User: The target is odorant binding protein 27a from Heliconius charithonia: MNTLWFFLFLSIALVNGRAISKVPPEYAGLILKAAAECIESTGVGADAIQKVVSATLEDSEPFKTFLYCFSSKSGYVDSNGHFIVDQMTKLIGNHKDKAKFIDTLNLCNKSEGGNTLDTMFQATVCFKENSPIHLTI
The starting design is a 67-residue minibinder: SEEVEELLSQIIFVLALLPVVQERMRKSGGLSEEERRRKRRRFAREVVEIIIELVEELEEAIEEEQQ

Here is the predicted structure of the unmutated complex.
Amino acid sequence: MNTLWFFLFLSIALVNGRAISKVPPEYAGLILKAAAECIESTGVGADAIQKVVSATLEDSEPFKTFLYCFSSKSGYVDSNGHFIVDQMTKLIGNHKDKAKFIDTLNLCNKSEGGNTLDTMFQATVCFKENSPIHLTI
Amino acid sequence: SEEVEELLSQIIFVLALLPVVQERMRKSGGLSEEERRRKRRRFAREVVEIIIELVEELEEAIEEEQQ
Repeated sequence: MNTLWFFLFLSIALVNGRAISKVPPEYAGLILKAAAECIESTGVGADAIQKVVSATLEDSEPFKTFLYCFSSKSGYVDSNGHFIVDQMTKLIGNHKDKAKFIDTLNLCNKSEGGNTLDTMFQATVCFKENSPIHLTI
Repeated sequence: SEEVEELLSQIIFVLALLPVVQERMRKSGGLSEEERRRKRRRFAREVVEIIIELVEELEEAIEEEQQ
């Protein structure tokens, strides 16, 4: 395969395959409160917040600790580090890709790390890479 | 556009966090008043830096729409 054709194929694939869905405003207040509580309790700087809103997943103990605090206090991750599928599903309402969204969550909940933080991180990376829907604030 | 609206929402969210975190830092125990003030200043500076970066991205997104 010609390298030029490979790059053309990759750029087409990267443009396609993901819908964007905005988090409903009624959840924004809860999410804001959870973020503020977790900044205080974990001591992370504001750059962790920027990484969450930009979906930049840093493989570091401080970031994973914040992400777990944030996602669990928001009600989206359980004590085992897995997504709470019913709560995540509420974020997208009656979206046309809802069934695929749920299938992706169930697939990513098969992640098992060496501990809760690594499990949560693996599940989140899996979701970012495979979700048919990109959630934004 | 979706990109412009997304960036605006991110800016608003980060700005909304600032006063909430500042109030929690004012009330936190176990630290001296000077340490609490230093943490609040550092956090505010970090927020400003993030906002500047988001505004630059927003400007680029607006320019792309006008072409």
Where do they meet?

Reply: Two binder helices cover a largely hydrophobic helical surface that includes the target's I31, L32, A36, I39, A46, I49 and V53, bordered by its polar K22, E37, E40 and Q50. All structures and outcomes here are computed, not measured. Each replacement is made in the binder and judged against the baseline, the best design so far.

User: Is L17K harmful or helpful to the complex?

Reply: Neither; it is predicted to be roughly neutral, and the baseline stays. L17, on the first helix, rests against the target's L32, A35, A36 and I49. The charged lysine finds no lasting partner and the binder docks differently, so the tie does not show that lysine suits this hydrophobic patch.

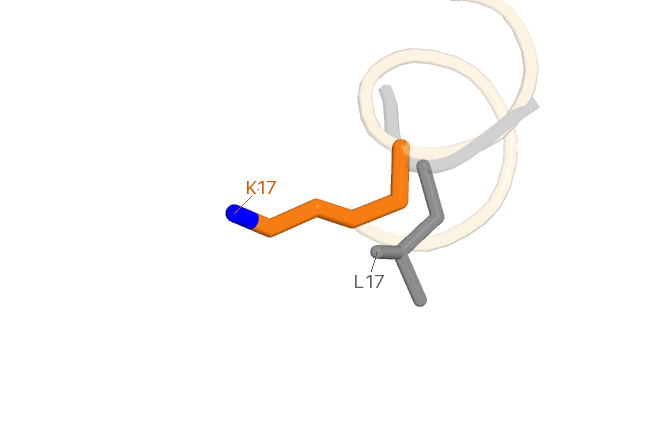
L17K, with the old binder overlaid on the new pose and no target residue near enough to draw; close-ups show old side chains in gray, new ones in orange and target residues in blue. Only one of the repeated predictions is pictured each time, with dashes for its possible hydrogen bonds; the text counts only contacts that most of the models share.

User: How would Q22L change the interaction?

Reply: It likely wouldn't, and it is not kept. Neither side chain at this first-helix position stays in touch with the target.

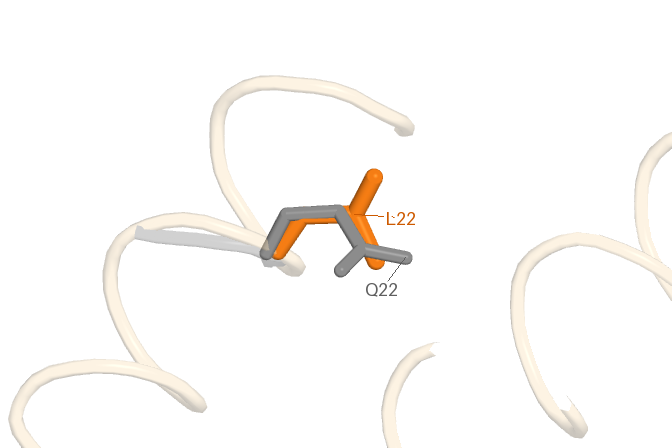
Q22L, with no target residue near enough to draw.

User: What does Q10V do to predicted affinity?

Reply: Predicted affinity holds steady, so Q10 stays. Both glutamine and valine lean on the target's V53 from the first helix, while the target's L32 trades the binder's A16 for V20. Extra hydrophobicity seems to add little here.

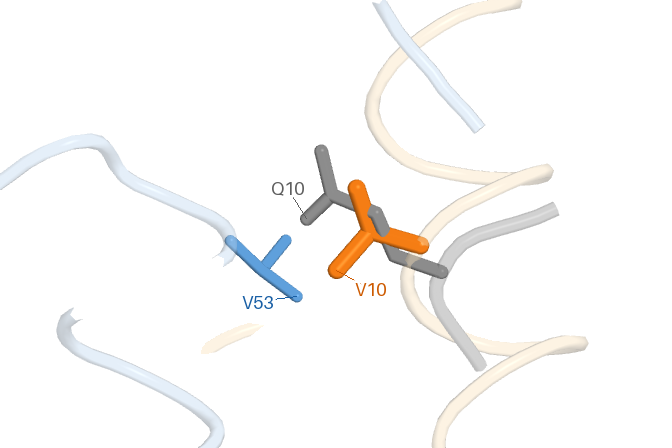
Q10V beside the target's V53.

User: Is binding preserved in the R24K variant?

Reply: Yes, predicted binding is essentially preserved, and the baseline stands. Both side chains lie along the target's A36, E37 and E40. The salt bridge moves from E40 to E37, and the binder's S28 gains a hydrogen bond to E40. Either positive residue appears to suit this acidic edge.

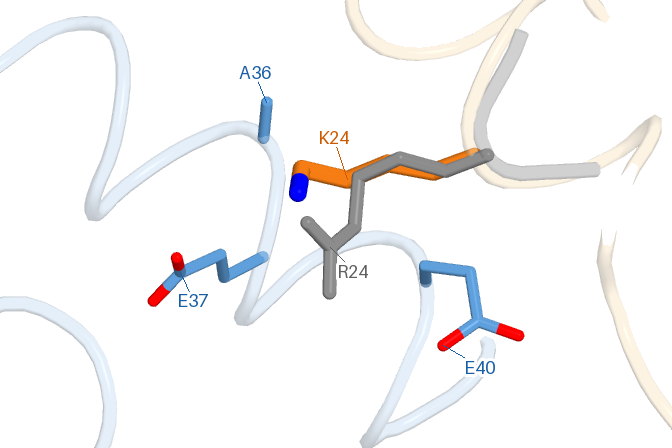
R24K with the target's A36, E37 and E40.

User: Does F13Y help or harm the complex?

Reply: It is predicted to harm it, and is dropped. F13, on the first helix, nestles among the target's I31, L32, V53 and I137. With tyrosine, no reliable docking emerges. Its hydroxyl may be hard to accommodate among these nonpolar side chains.

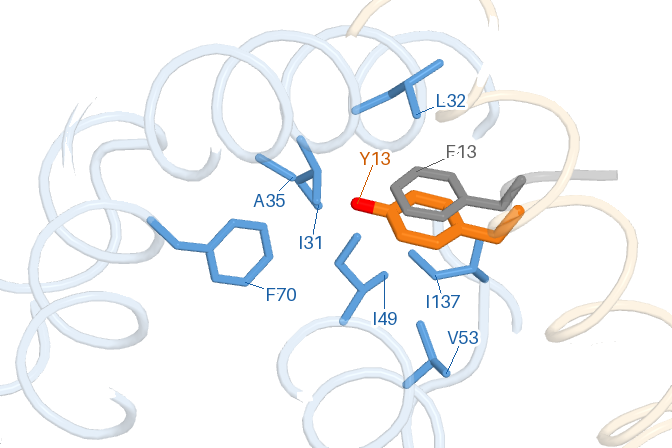
F13Y amid target residues including I31, L32, V53 and I137.

User: How would F13L affect the interaction?

Reply: It would weaken it, by prediction, so F13 stays. The binder's placement again becomes uncertain. Leucine is hydrophobic, but may be too small to replace the ring.

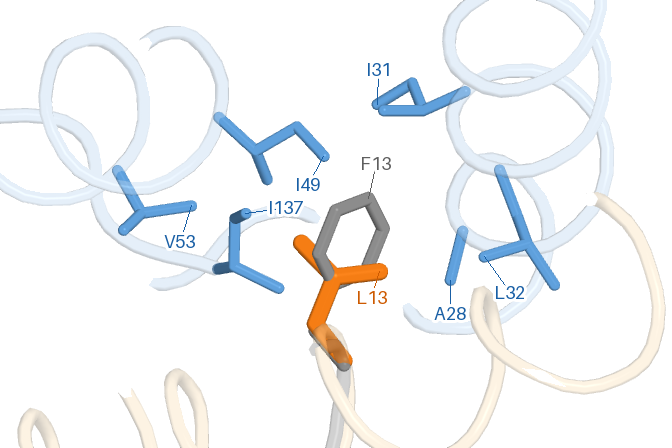
F13L overlaid on the earlier pose, near target residues including I31, L32, V53 and I137.

User: Describe the change in predicted affinity from E53V.

Reply: Predicted affinity is about level, and the baseline is unchanged. E53, on the second helix, hydrogen-bonds to the target's Q50, which valine only grazes. Meanwhile the binder's F13 gains the target's I49, and its I50 gains D47. Either these compensate or the bond contributes little.

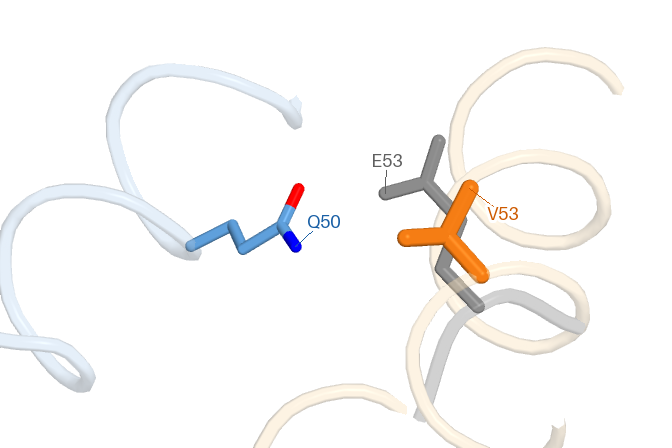
E53V beside the target's Q50.

User: Does binding survive in the I50V variant?

Reply: It is predicted to survive and improve, making this the baseline. Valine keeps isoleucine's contacts with the target's A46 and Q50, and the binder's L54 now reaches Q50 too. The shorter side chain may let the second helix settle more comfortably.

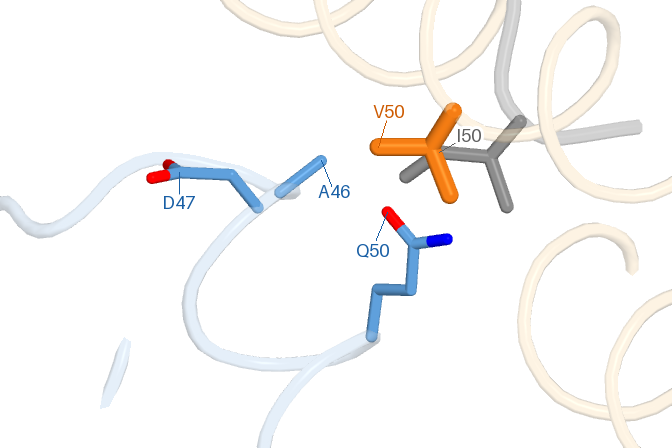
I50V with the target's A46, D47 and Q50.

User: Is L17V harmful or helpful?

Reply: Helpful, in the prediction, and it is carried forward alongside V50. In the baseline, leucine touches the target's L32, A35, A36, I39 and I49; valine retains only L32 and I49. The binder's E53 bonds to the target's Q50 again, while L54 lets go of it. The contacts alone don't explain the gain, though a compact side chain may fit more easily.

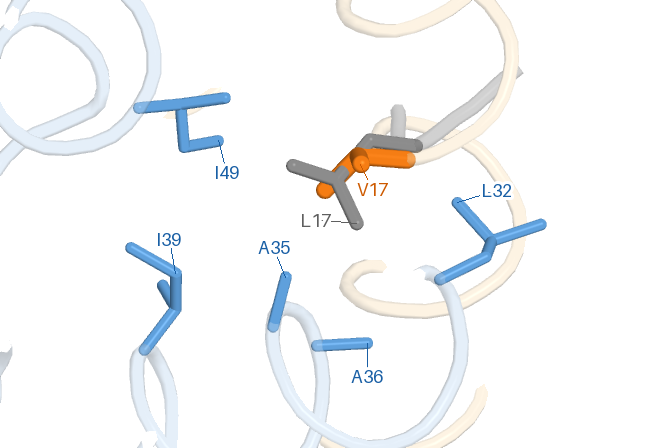
L17V among the target's L32, A35, A36, I39 and I49.

User: How would F13Y change the interaction on this baseline?

Reply: It is expected to weaken it, and is set aside. Tyrosine keeps the target's L32, V53 and I137 but loses I31 and I49. The binder's Q10 and V14 gain contacts around the target's Q50, while its E6, A16 and R24 lose some. This suggests the hydroxyl keeps the ring from seating fully.

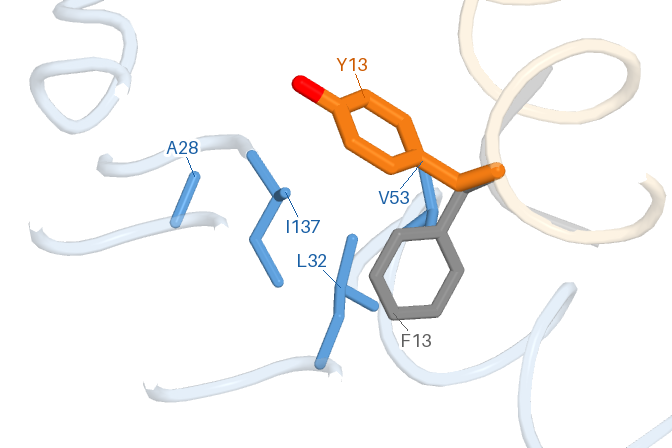
F13Y near the target's A28, L32, V53 and I137, with the old binder overlaid on the new pose.

User: What happens to predicted affinity with E46Q?

Reply: It holds steady, so E46 stays. Glutamine preserves the hydrogen bond from the second helix to the backbone of the target's A46, and rests on G45 instead of A46. The binder's E53 loses its bond to Q50. The negative charge at position 46 appears dispensable.

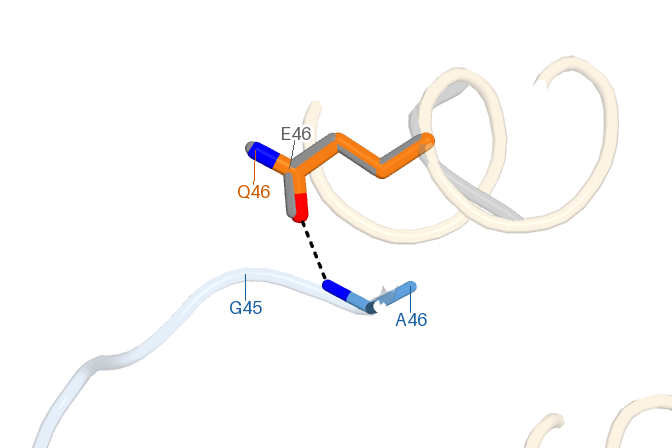
E46Q with the target's G45 and A46.

User: Is binding preserved with S9L?

Reply: No, predicted binding is reduced, and S9 stays. From the first helix, serine hydrogen-bonds to the target's K22. Leucine cannot, and only brushes T136 and I137. A new contact between the binder's V20 and the target's L32 apparently doesn't make up for that.

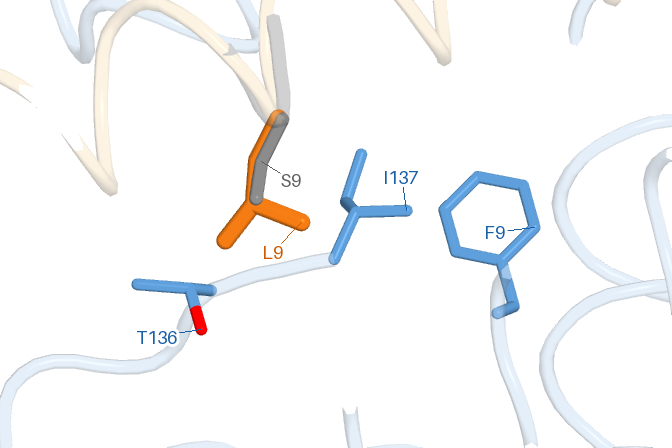
S9L near the target's F9, T136 and I137, with the old binder overlaid on the new pose.

User: Does E46L harm or help the complex?

Reply: It is predicted to harm it severely, and is discarded. No dependable pose is found. Unlike glutamate and glutamine, leucine has no side-chain group to bond with the backbone of the target's A46, which suggests that bond helps position the binder.

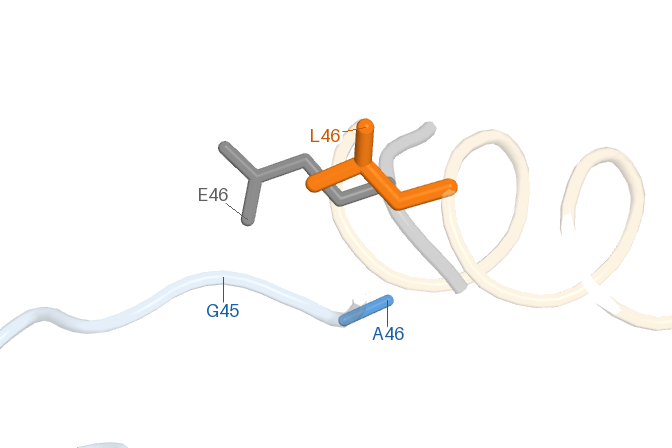
E46L with the target's G45 and A46.

User: How would F13L change the interaction now?

Reply: It would greatly weaken the modelled interaction, so F13 remains. Leucine holds the target's V53 and I137 but misses I31, L32 and I49, and the binder shifts. Its Q10, V14 and S28 find new partners, but E6 leaves the target's T136, S9 leaves K22 and V17 leaves L32. The ring seems to hold the first helix in register.

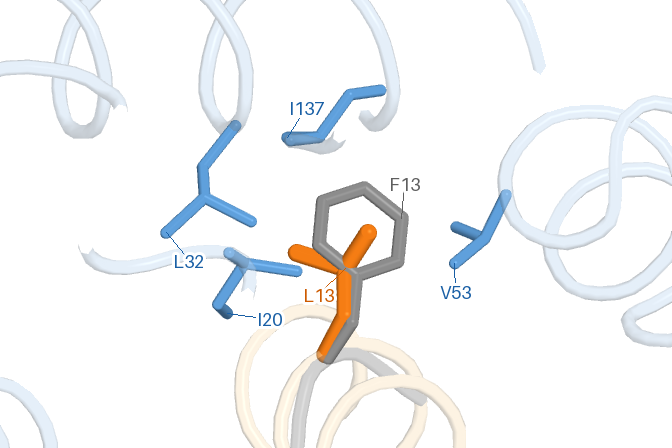
F13L near the target's I20, L32, V53 and I137, with the old binder overlaid on the new pose.

User: Describe the effect of V17W on predicted affinity.

Reply: Predicted affinity falls sharply, and V17 stays. Valine fits against the target's L32 and I49, whereas tryptophan yields no trustworthy docking. Its double ring is probably too bulky for the space.

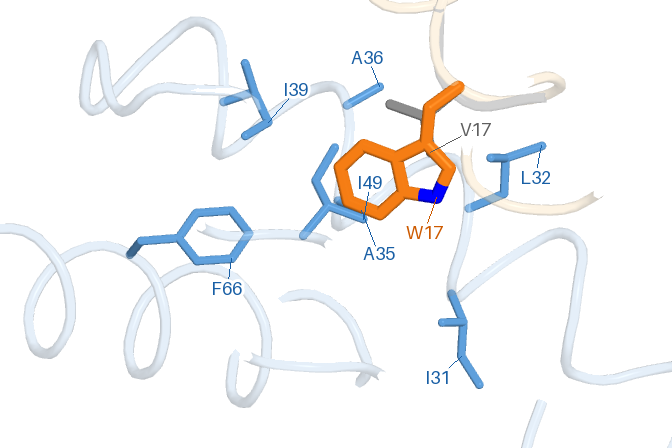
V17W overlaid on the earlier pose, amid target residues including L32, A35, A36 and I49.

User: Is binding preserved in the Q10N variant?

Reply: Preserved and improved, by prediction, so it becomes the baseline. Asparagine still touches the target's V53, and the binder's E6 gains a hydrogen bond to H134. The benefit may be indirect. Shortening alone is an unlikely explanation, since valine made no difference on an earlier baseline.

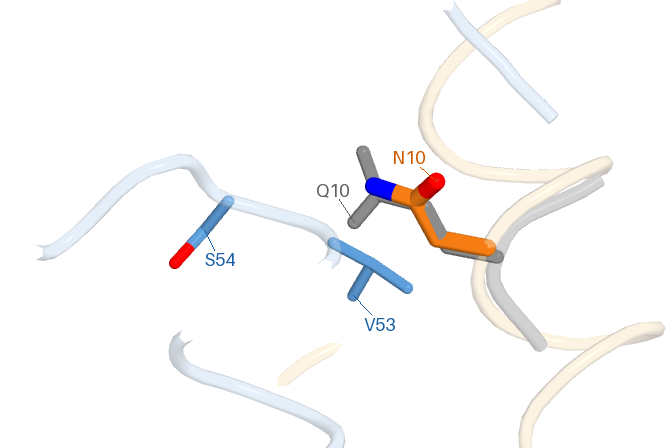
Q10N with the target's V53 and S54.

User: Is E2D harmful or helpful?

Reply: Neither; the prediction is roughly neutral, and E2 stays. Both acidic side chains touch the target's I20 from the start of the first helix, so length seems to matter little.

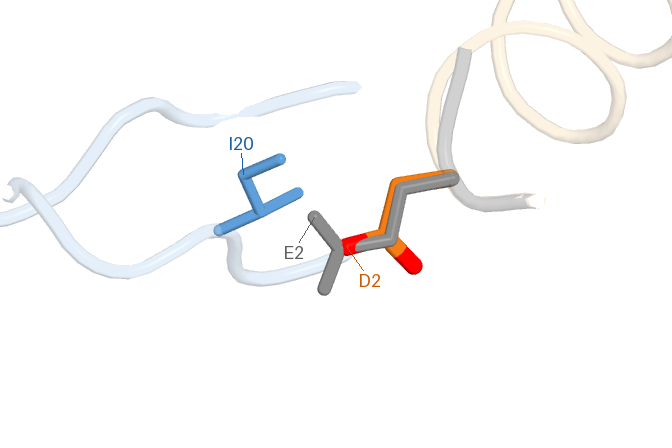
E2D beside the target's I20.

User: Which design comes out best?

Reply: The one carrying I50V, L17V and Q10N. It is predicted to bind far better than the start, and its interface is modelled with confidence.
Its sequence is: SEEVEELLSNIIFVLAVLPVVQERMRKSGGLSEEERRRKRRRFAREVVEVIIELVEELEEAIEEEQQ

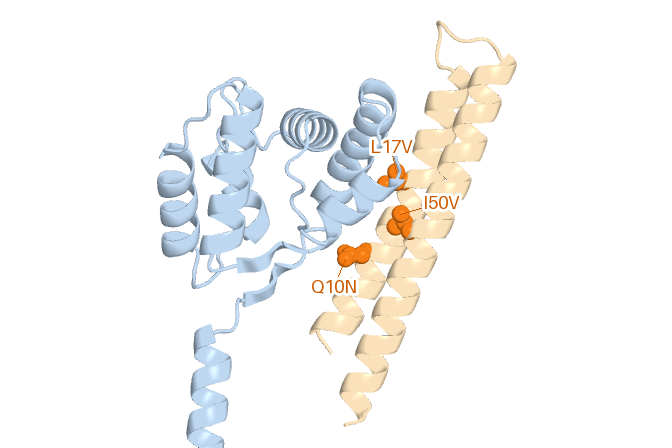
The final complex, with the target pale blue, the binder pale orange and the side chains that differ from the start as orange spheres.

User: What does this target want from a binder?

Reply: The predictions favor phenylalanine at binder position 13, against the target's I31, L32, I49, V53 and I137, and compact valines at 17 and 50. The binder's A16, V20, V21 and F43 extend that hydrophobic face, though no variant probes them.

Around it, they favor hydrogen-bonding side chains: serine at 9 for the target's K22, and glutamate or glutamine at 46 for its A46 backbone. Asparagine does best of those tried at 10, and either arginine or lysine at 24 suits the target's E37 and E40. Binder positions 2, 22 and 53 tolerate the replacements tried.

The predictions argue against tyrosine or leucine at 13, tryptophan's bulk at 17, and trading the hydrogen bonds at 9 or 46 for leucine.